Interviewer: The target is a YlbF family regulator from Gemmatimonadota, and the binder is an antibody Fv.
Target sequence: MIEEKAQELGRLIGQSPEYQTLRRAEKTLQEDAETRGRLEKIDQLAHLIEEQVAARKVPEEATVLAYESAVRDLEVSPQGQAYVVARANYEKLMARVNQEMTAGIDRGSTSSIITLA
Starting heavy-chain and light-chain sequences, each numbered straight along its own chain: VH: DVQLQESGPSLVKPSQTLSLTCSVTGDSISNDLWSWIRKFPGNRLEYMGYVTYSGYTYYNPSLKSRISITRDTSKNQYYLDLNSVTTEDTATYYCANYSLQYWGQGTLVTVSA VL: DIVLTQSPATLSVTPGNSVSLSCRASQSVRFQLHWYQQKSHESPRLLIKYIRLLLSGIPSRFRGRGRGTRFRLSINSVETEDFGMYFCQQSNSLPRTFGGGTKLEIK

Predicted complex (target, then binder):
């Protein structure tokens, strides 16, 4: 029952304009060699920063500046802008889904009218 | 040494358009992305959006139908237009660069009849 | 939107003592958590970016730590110039969001 409803929700999310637009934007980024290269560089630099933070180190300033520059370069391109907007819209959808699930859990727990001490 | 300065009216009537200018000195606006942020009474900060030097924009979805951010590279300025304002738009408005490291001093805009 | 929850809302401290300010994210912001100071009648000042990187000119008594969803800003031996508002800010997801702030005030 719970699993069945979760799969129904997953199907609705997969059919949503937000998810479909995100998938198209991701495909477009991967099809362009220059944009794919920017994403790869962003991923490499992000990994370096995450390793340094996980090791309780101060991230190297040069690596941080390179990361910021790479992200900025992605955001000024048409394909990068489309991806950024699509991801934000999808994240907003998922936040609403989580909010509604939390509200439903709360309503279910308060349907227990009497609790014995 | 990048410096940003907001300018525009401090009082706007409801339903009108709030229009602000950010003047940038010490760097060309073609070298970065440029943001607007506002701070409401009670210390809540809201990121409003950005414009790239090529004219692409991002707008916070909470404002998307009302907000426009534009630029003029020849004047080294970028602009905020916020349409159909209400008293809830009363805030201190800041311009800032992409990394939010360089900020203007802020300008208080009051929306009141 | 990613919600950043800062606590406490107000923190009173005698100069010379040390404090720690909390920022919790509603979902992971990875390493993309930044700290700002704002004094009365001033614009926000970036102190720390990417959890632990102090900007040039920021005293070493400021220190950031955390990962994922839980972050802290520590100030060792608070000085009188440190009183004011402190905000965390995330750049992992659009829109970028700020915490509600912690006011650091003299005890």
All structures and binding effects discussed here are computed estimates, and none has been tested at the bench. The first trial pairs two light-chain swaps, R30->I in CDR-L1 and R52->Y in CDR-L2. R30 forms a salt bridge with the target's E50, and R52 lies against the target's R56 and V58. Does the double variant lose affinity for the target?

Designer: Yes, a large loss of affinity is predicted, so the starting design stays the working design. I30 still touches E50 but can't pair with its charge, which probably costs something. Y52 reaches V53, V58 and P59 instead. Light-chain L53, S93 and L94 also lose contacts. The swaps came together, so neither can be blamed alone.

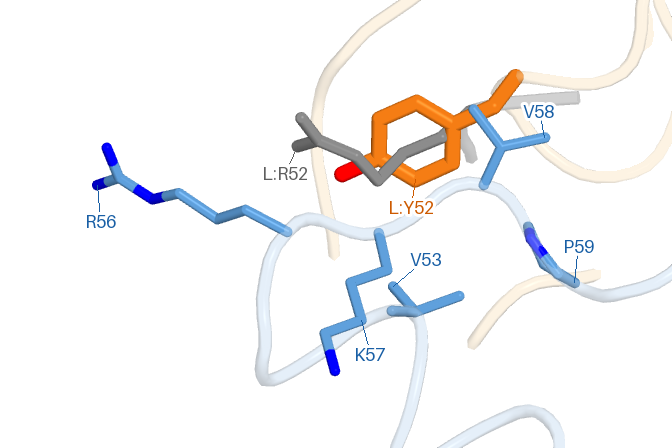
Light-chain R52->Y with the target's V53, R56, K57, V58 and P59; the old side chain is gray, the new one orange and the target's residues blue. Dashes in these pictures mark polar contacts in a single prediction; only those that persist from model to model count as bonds in the text.

Interviewer: Next come two light-chain CDR-L2 swaps, Y50->R and L53->G. Y50 rests on the target's V64, Y67 and E68 and hydrogen-bonds to E68, while L53 sits against V58, E61 and V64. Explain how the pair changes binding to the target.

Designer: It is predicted to erode binding badly, and the working design is unchanged. Neither R50 nor G53 keeps a lasting contact with the target, and the whole modelled pose moves. A likely reason is the loss of two greasy surfaces at once, since glycine has no side chain and arginine is charged. The trial can't divide the damage between them.

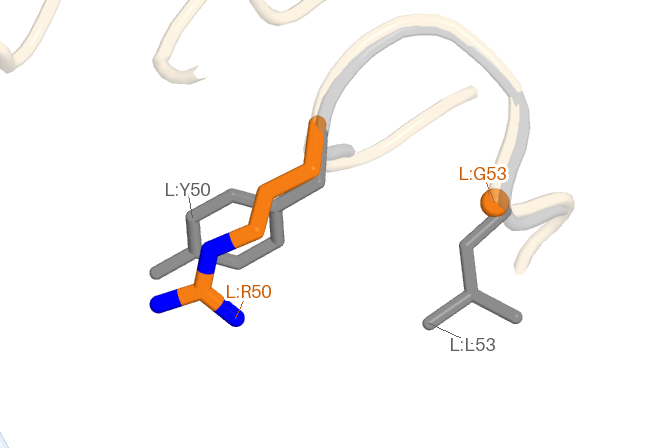
Light-chain Y50->R and L53->G, with the old binder laid onto the new pose; no target residue is close enough to be drawn.

Interviewer: Now a single swap in CDR-H3, heavy-chain Y98->F. Y98 packs against the target's E75 and hydrogen-bonds to it. Does the swap make the binder–target association less stable?

Designer: No, stability is predicted to be about the same, so the swap isn't carried forward. F98 still rests on E75, without the hydrogen bond. The ring probably matters more here than the hydroxyl.

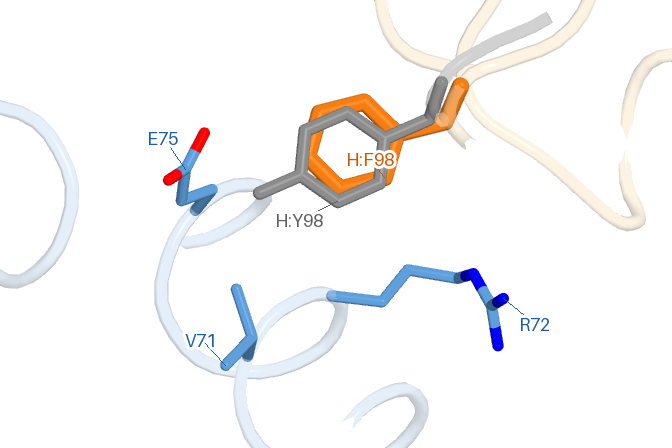
Heavy-chain Y98->F with the target's V71, R72 and E75.

Interviewer: In CDR-L1, light-chain Q32 both packs on the target's Y67 and hydrogen-bonds to it. Is Q32->F likely to make the binder stickier toward the target?

Designer: No, it is likely to be less sticky by prediction, and the working design stays put. F32 keeps the packing on Y67 but can't make the hydrogen bond, which is the probable cost. Nearby, light-chain F31 also loses Y67, I51 loses V53 and L94 loses V84. Heavy-chain L33 gains a contact with E75, which doesn't make up for it.

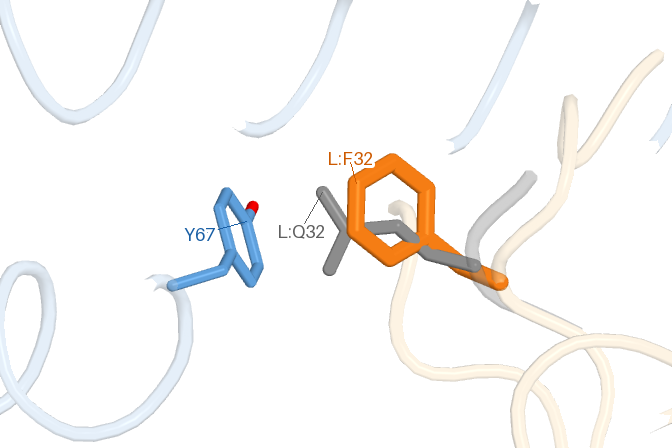
Light-chain Q32->F with the target's Y67.

Interviewer: The next trial joins heavy-chain D32->Q in CDR-H1 to light-chain Y50->L in CDR-L2. D32 only grazes the target's R72. Light-chain Y50 has the contacts you described: V64, Y67 and E68, with a hydrogen bond to E68. Could you give me your verdict on the pair: a help, a hindrance, or neither for binding the target?

Designer: A hindrance, and a large one by prediction, so nothing changes in the working design. Q32 does settle onto R72, but L50 keeps only V64. Leucine has neither the ring nor the hydroxyl of tyrosine, which likely explains the missing Y67 and E68 contacts. Heavy-chain Y50 also loses its hydrogen bond to E75. The swaps aren't separated here.

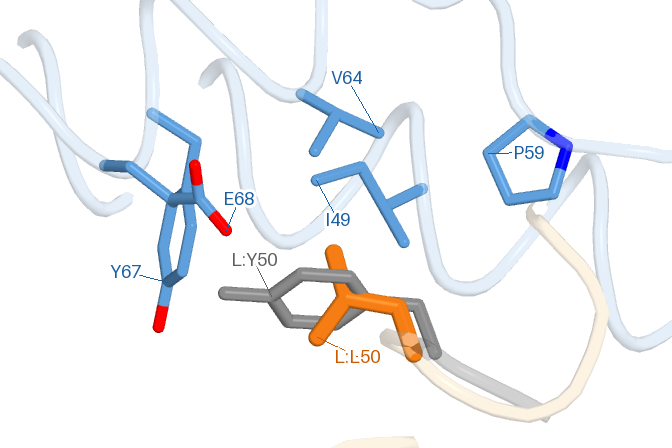
Light-chain Y50->L with the target's I49, P59, V64, Y67 and E68.

Interviewer: Heavy-chain Y50, in CDR-H2, hydrogen-bonds to the target's E75 and Q81. Light-chain S93, in CDR-L3, hydrogen-bonds to E91. Should I expect heavy-chain Y50->K with light-chain S93->N to boost binding?

Designer: No, expect no real change, according to the prediction; the working design stands. K50 exchanges the two hydrogen bonds for a salt bridge with E75, and N93 keeps the bond to E91. A positive charge facing a negative one probably offsets what the tyrosine gave up.

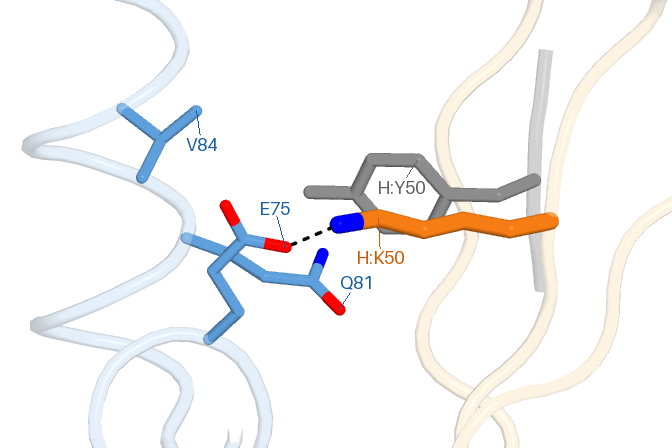
Heavy-chain Y50->K with the target's E75, Q81 and V84.

Interviewer: Another single swap in CDR-H2: heavy-chain Y56->N. Y56 packs against the target's P78 and Q81. Does this variant lose affinity for the target?

Designer: No, it is predicted to gain affinity, and it becomes the working design. N56 gives up that packing, and its side chain hydrogen-bonds to the backbone of V76. Heavy-chain Y53 now rests on V76 and Y98 reaches R72, though light-chain S93 loses E91. A small polar side chain seems to suit this spot better than a bulky ring.

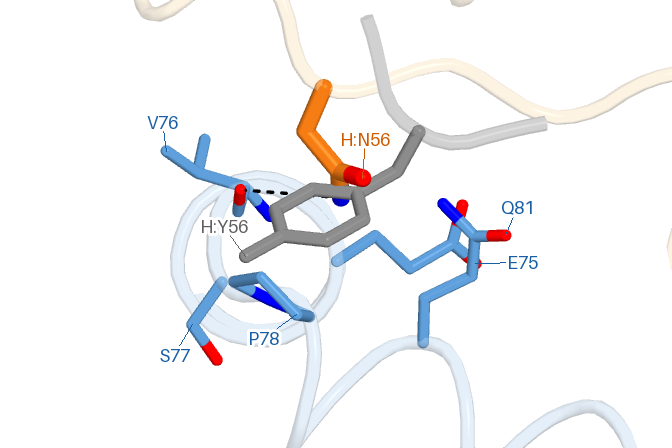
Heavy-chain Y56->N with the target's E75, V76, S77, P78 and Q81.

Interviewer: From that design, heavy-chain L33->I in CDR-H1 is tried with light-chain L94->Y in CDR-L3. L33 packs on the target's R72 and V76. L94 packs on V84, and its backbone hydrogen-bonds to K92. Explain how the pair changes binding.

Designer: It is predicted to boost binding, and both swaps go into the working design. I33 keeps R72 but not V76. Y94 spreads over E75, V84, V85 and A88, adds a hydrogen bond to E75 and keeps the backbone bond to K92. Tyrosine's larger, partly polar surface is the likelier source of the gain, though the trial doesn't isolate it. Heavy-chain N56 now bonds to the backbone of E75 instead of V76, and S54 takes up the backbone of V76.

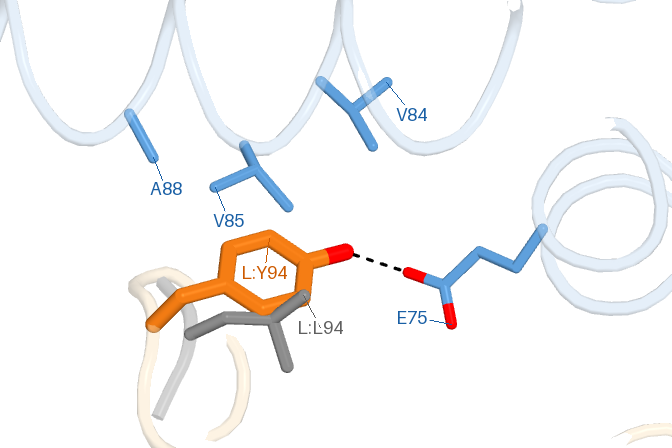
Light-chain L94->Y with the target's E75, V84, V85 and A88.

Interviewer: Heavy-chain T52, in CDR-H2, packs on the target's V76. Does T52->F make the association less stable?

Designer: Yes, association is predicted to become much less stable, and the swap is dropped. F52 itself touches more, namely E75, V76 and Q81. Yet its neighbors pay: I33 loses R72, Y50 loses its packing on E75, and S54 loses its bond to the V76 backbone. The phenylalanine is probably too big for the space.

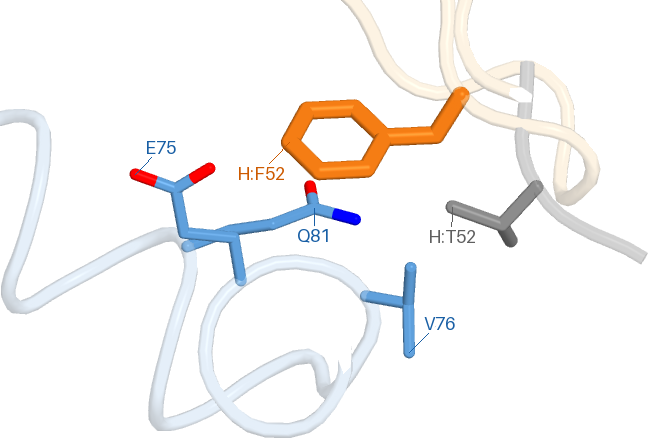
Heavy-chain T52->F with the target's E75, V76 and Q81.

Interviewer: Two light-chain swaps follow, F31->L in CDR-L1 and R52->K in CDR-L2. F31 packs on the target's A46, I49, E50 and Y67, and R52 on R56, K57 and V58. Is the pair likely to make the binder stickier?

Designer: No, the prediction is for a far less sticky binder, so the working design holds. L31 keeps I49 and E50 but loses A46 and Y67, while K52 loses only K57. The smaller, non-aromatic leucine probably fills the site less well, but the two effects can't be told apart. Hydrogen bonds from heavy-chain Y98 to E75 and light-chain Y50 to E68 go too.

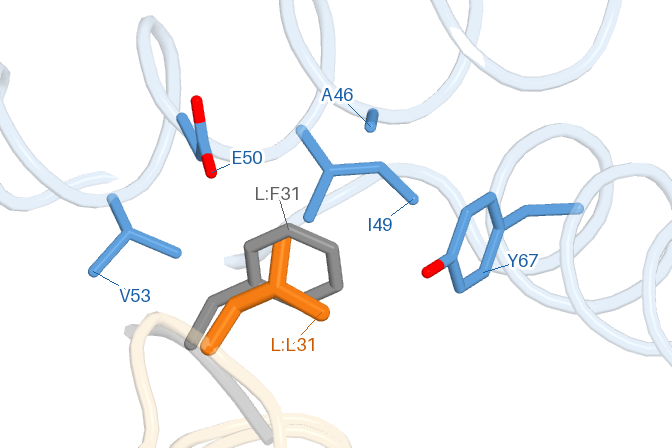
Light-chain F31->L with the target's A46, I49, E50, V53 and Y67.

Interviewer: Heavy-chain D32 now forms a salt bridge with the target's R72, and light-chain P95, in CDR-L3, just brushes K92. What is your verdict on D32->E with P95->S: a help, a hindrance, or neither?

Designer: A hindrance, by prediction, and neither is kept. E32 still pairs with R72, as its charge allows, while S95 has no lasting contact. Heavy-chain Y50 loses its packing on E75 and its bond to Q81, and S54 loses the V76 backbone. Why those contacts slip isn't clear from the model.

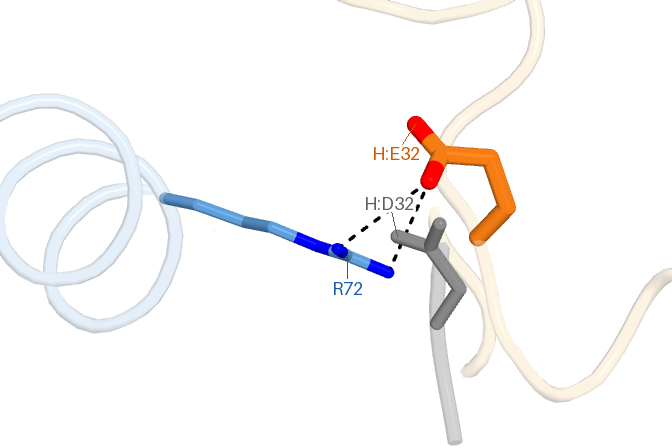
Heavy-chain D32->E with the target's R72.

Interviewer: Light-chain K49 is a framework residue in a salt bridge with the target's E68, and light-chain S93 now only skims A88 and K92. Should I expect K49->I with S93->G to boost binding?

Designer: No, expect a steep decline, on the computed evidence; the working design stays. I49 rests on V58 but carries no charge to pair with E68, a likely part of the loss. G93 barely meets E75. Light-chain R30 also loses its salt bridge with E50. The swaps remain entangled.

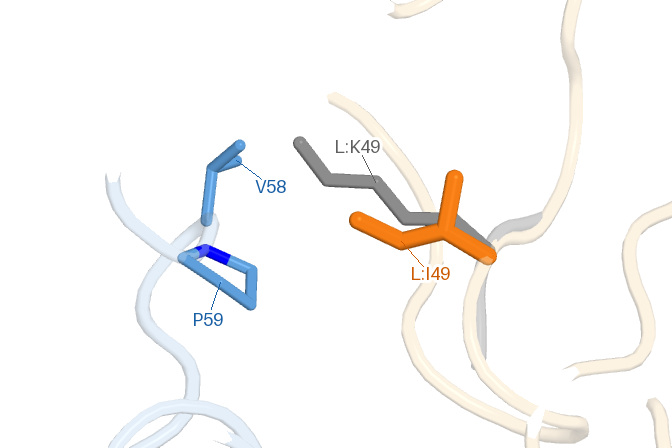
Light-chain K49->I, with the old binder laid onto the new pose, and the target's V58 and P59.

Interviewer: On the heavy chain, Y58->Q in CDR-H2 is paired with Y98->N in CDR-H3. Y58 lightly touches the target's Q81 and V85. Y98 packs on R72 and E75 and hydrogen-bonds to E75. Does this variant lose affinity?

Designer: Yes, affinity is predicted to be lost, and the working design is unchanged. Q58 touches the same residues just as lightly, while N98 hardly meets R72 and E75. Losing the aromatic ring at 98 is a plausible cause, though not an isolated one. Light-chain Y94 also lets go of E75 and V84.

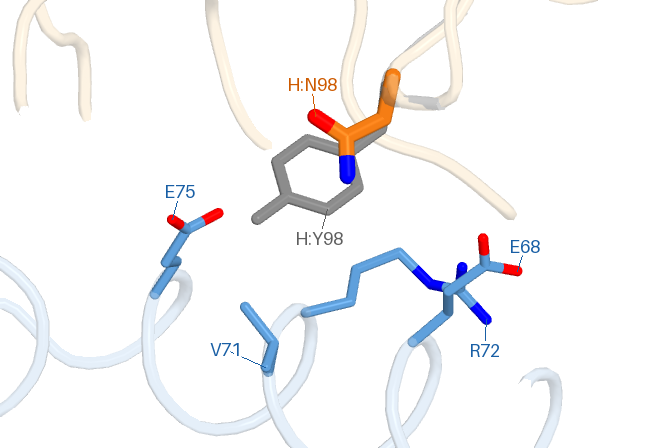
Heavy-chain Y98->N with the target's E68, V71, R72 and E75.

Interviewer: Back to heavy-chain position 56, where N56 hydrogen-bonds to the backbone of the target's E75 and packs on P78. How does N56->K change binding?

Designer: It is predicted to erode binding, so N56 stays. K56 packs on P78 and Q81 and hydrogen-bonds to Q81, but the bond to the E75 backbone is gone. Heavy-chain S54 also loses the V76 backbone, and light-chain Y94 its packing on E75. The longer, charged side chain probably disturbs more than it adds.

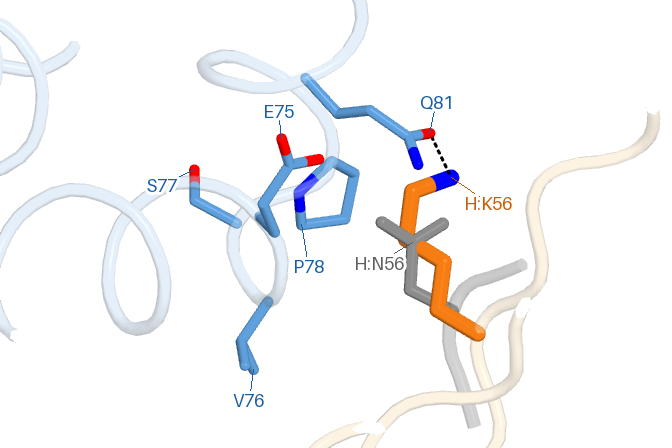
Heavy-chain N56->K with the target's E75, V76, S77, P78 and Q81.

Interviewer: Heavy-chain Y98->F returns, now alongside light-chain R30->S. Y98 packs on the target's R72 and E75 with a hydrogen bond to E75, and R30 holds its salt bridge with E50. Does the pair make the association less stable?

Designer: No, association is predicted to become more stable, and both swaps join the working design. F98 packs on V71, R72 and E75, and S30 hydrogen-bonds to E50. Y98->F alone was neutral in an earlier background, so R30->S may contribute, but that isn't proven. The contacts don't explain why giving up a salt bridge would help.

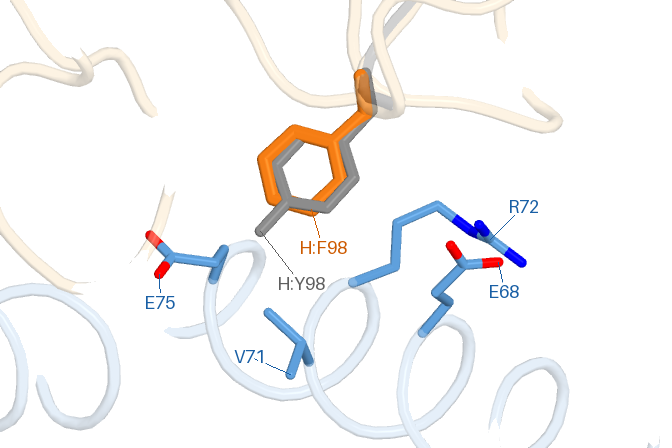
Heavy-chain Y98->F with the target's E68, V71, R72 and E75.

Interviewer: Heavy-chain Y50 hydrogen-bonds to the target's E75 and Q81 and packs on E75, while light-chain S93 merely grazes A88 and K92. Is Y50->I with S93->G likely to make the binder stickier?

Designer: No, it is likely to be far less sticky, the model suggests, and the working design stays. I50 and G93 hold no lasting contact. Isoleucine can't hydrogen-bond through its side chain, a probable cause of the damage. T52 loses V76, N56 loses P78, and the backbone bond from T57 to Q81 disappears.

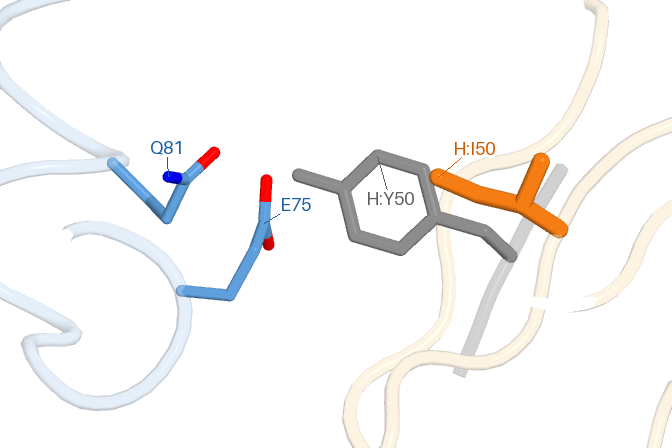
Heavy-chain Y50->I with the target's E75 and Q81.

Interviewer: Two light-chain swaps now: S30->I and Y94->L. S30 hydrogen-bonds to the target's E50. Y94 covers E75, V84, V85 and A88, with a hydrogen bond to E75 and a backbone bond to K92. A help, a hindrance, or neither?

Designer: A hindrance, and a large one by prediction; neither is adopted. I30 touches E50 without a hydrogen bond, and L94 only skims V84, V85, A88 and K92. Losing polar groups at both places, and a ring at 94, likely matters, in shares the trial can't settle.

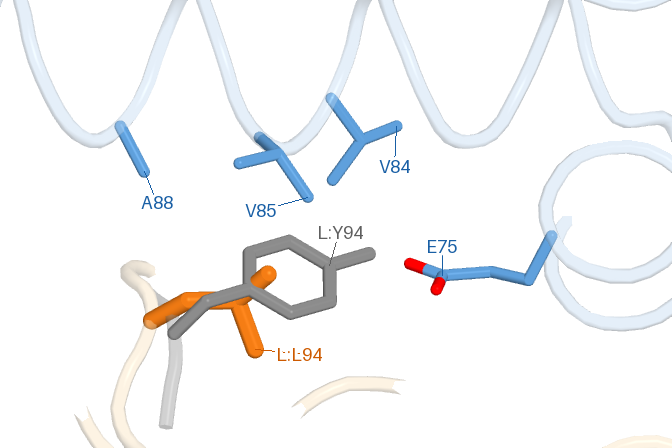
Light-chain Y94->L with the target's E75, V84, V85 and A88.

Interviewer: So which design finishes best?

Designer: The one carrying heavy-chain L33->I, Y56->N and Y98->F with light-chain R30->S and L94->Y. It is predicted to bind far better than the start.
Final heavy-chain and light-chain sequences: VH: DVQLQESGPSLVKPSQTLSLTCSVTGDSISNDIWSWIRKFPGNRLEYMGYVTYSGNTYYNPSLKSRISITRDTSKNQYYLDLNSVTTEDTATYYCANFSLQYWGQGTLVTVSA VL: DIVLTQSPATLSVTPGNSVSLSCRASQSVSFQLHWYQQKSHESPRLLIKYIRLLLSGIPSRFRGRGRGTRFRLSINSVETEDFGMYFCQQSNSYPRTFGGGTKLEIK

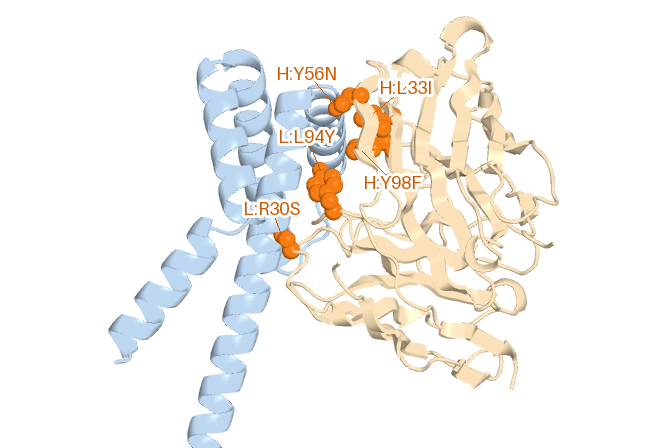
The whole final complex, with the target pale blue, the binder pale orange and the side chains that differ from the start as orange spheres.

Interviewer: What does this target want from a binder?

Designer: On the heavy chain, the predictions favor small polar side chains at 52 and 56: phenylalanine at 52 and lysine at 56 each lose ground alone. Position 50 should answer the target's E75, with tyrosine or perhaps lysine; isoleucine coincides with a large loss. Position 98 favors an aromatic ring, with or without the hydroxyl. Aspartate at 32 pairs with R72, and both replacements sat in losing pairs.

On the light chain, Q32 is worth keeping for its hydrogen bond to Y67, since phenylalanine alone does worse. Tyrosine at 50 serves V64, Y67 and E68, and tyrosine at 94 bridges E75 and the greasy patch of V84, V85 and A88. F31 packing and the K49 charge opposite E68 also look valuable, though they were only tested in pairs. At 30, a small polar serine facing E50 sits in the best design, while isoleucine appears in two losing pairs. R52 and L53 are best left alone until tested singly, and S93 is unresolved.

What to avoid, then, is greasy side chains opposite the target's glutamates when they replace a polar or charged partner, and bulk where the heavy chain meets V76. A swap's own new contacts can mislead, too: F52 and K56 both gain some while their neighbors lose theirs.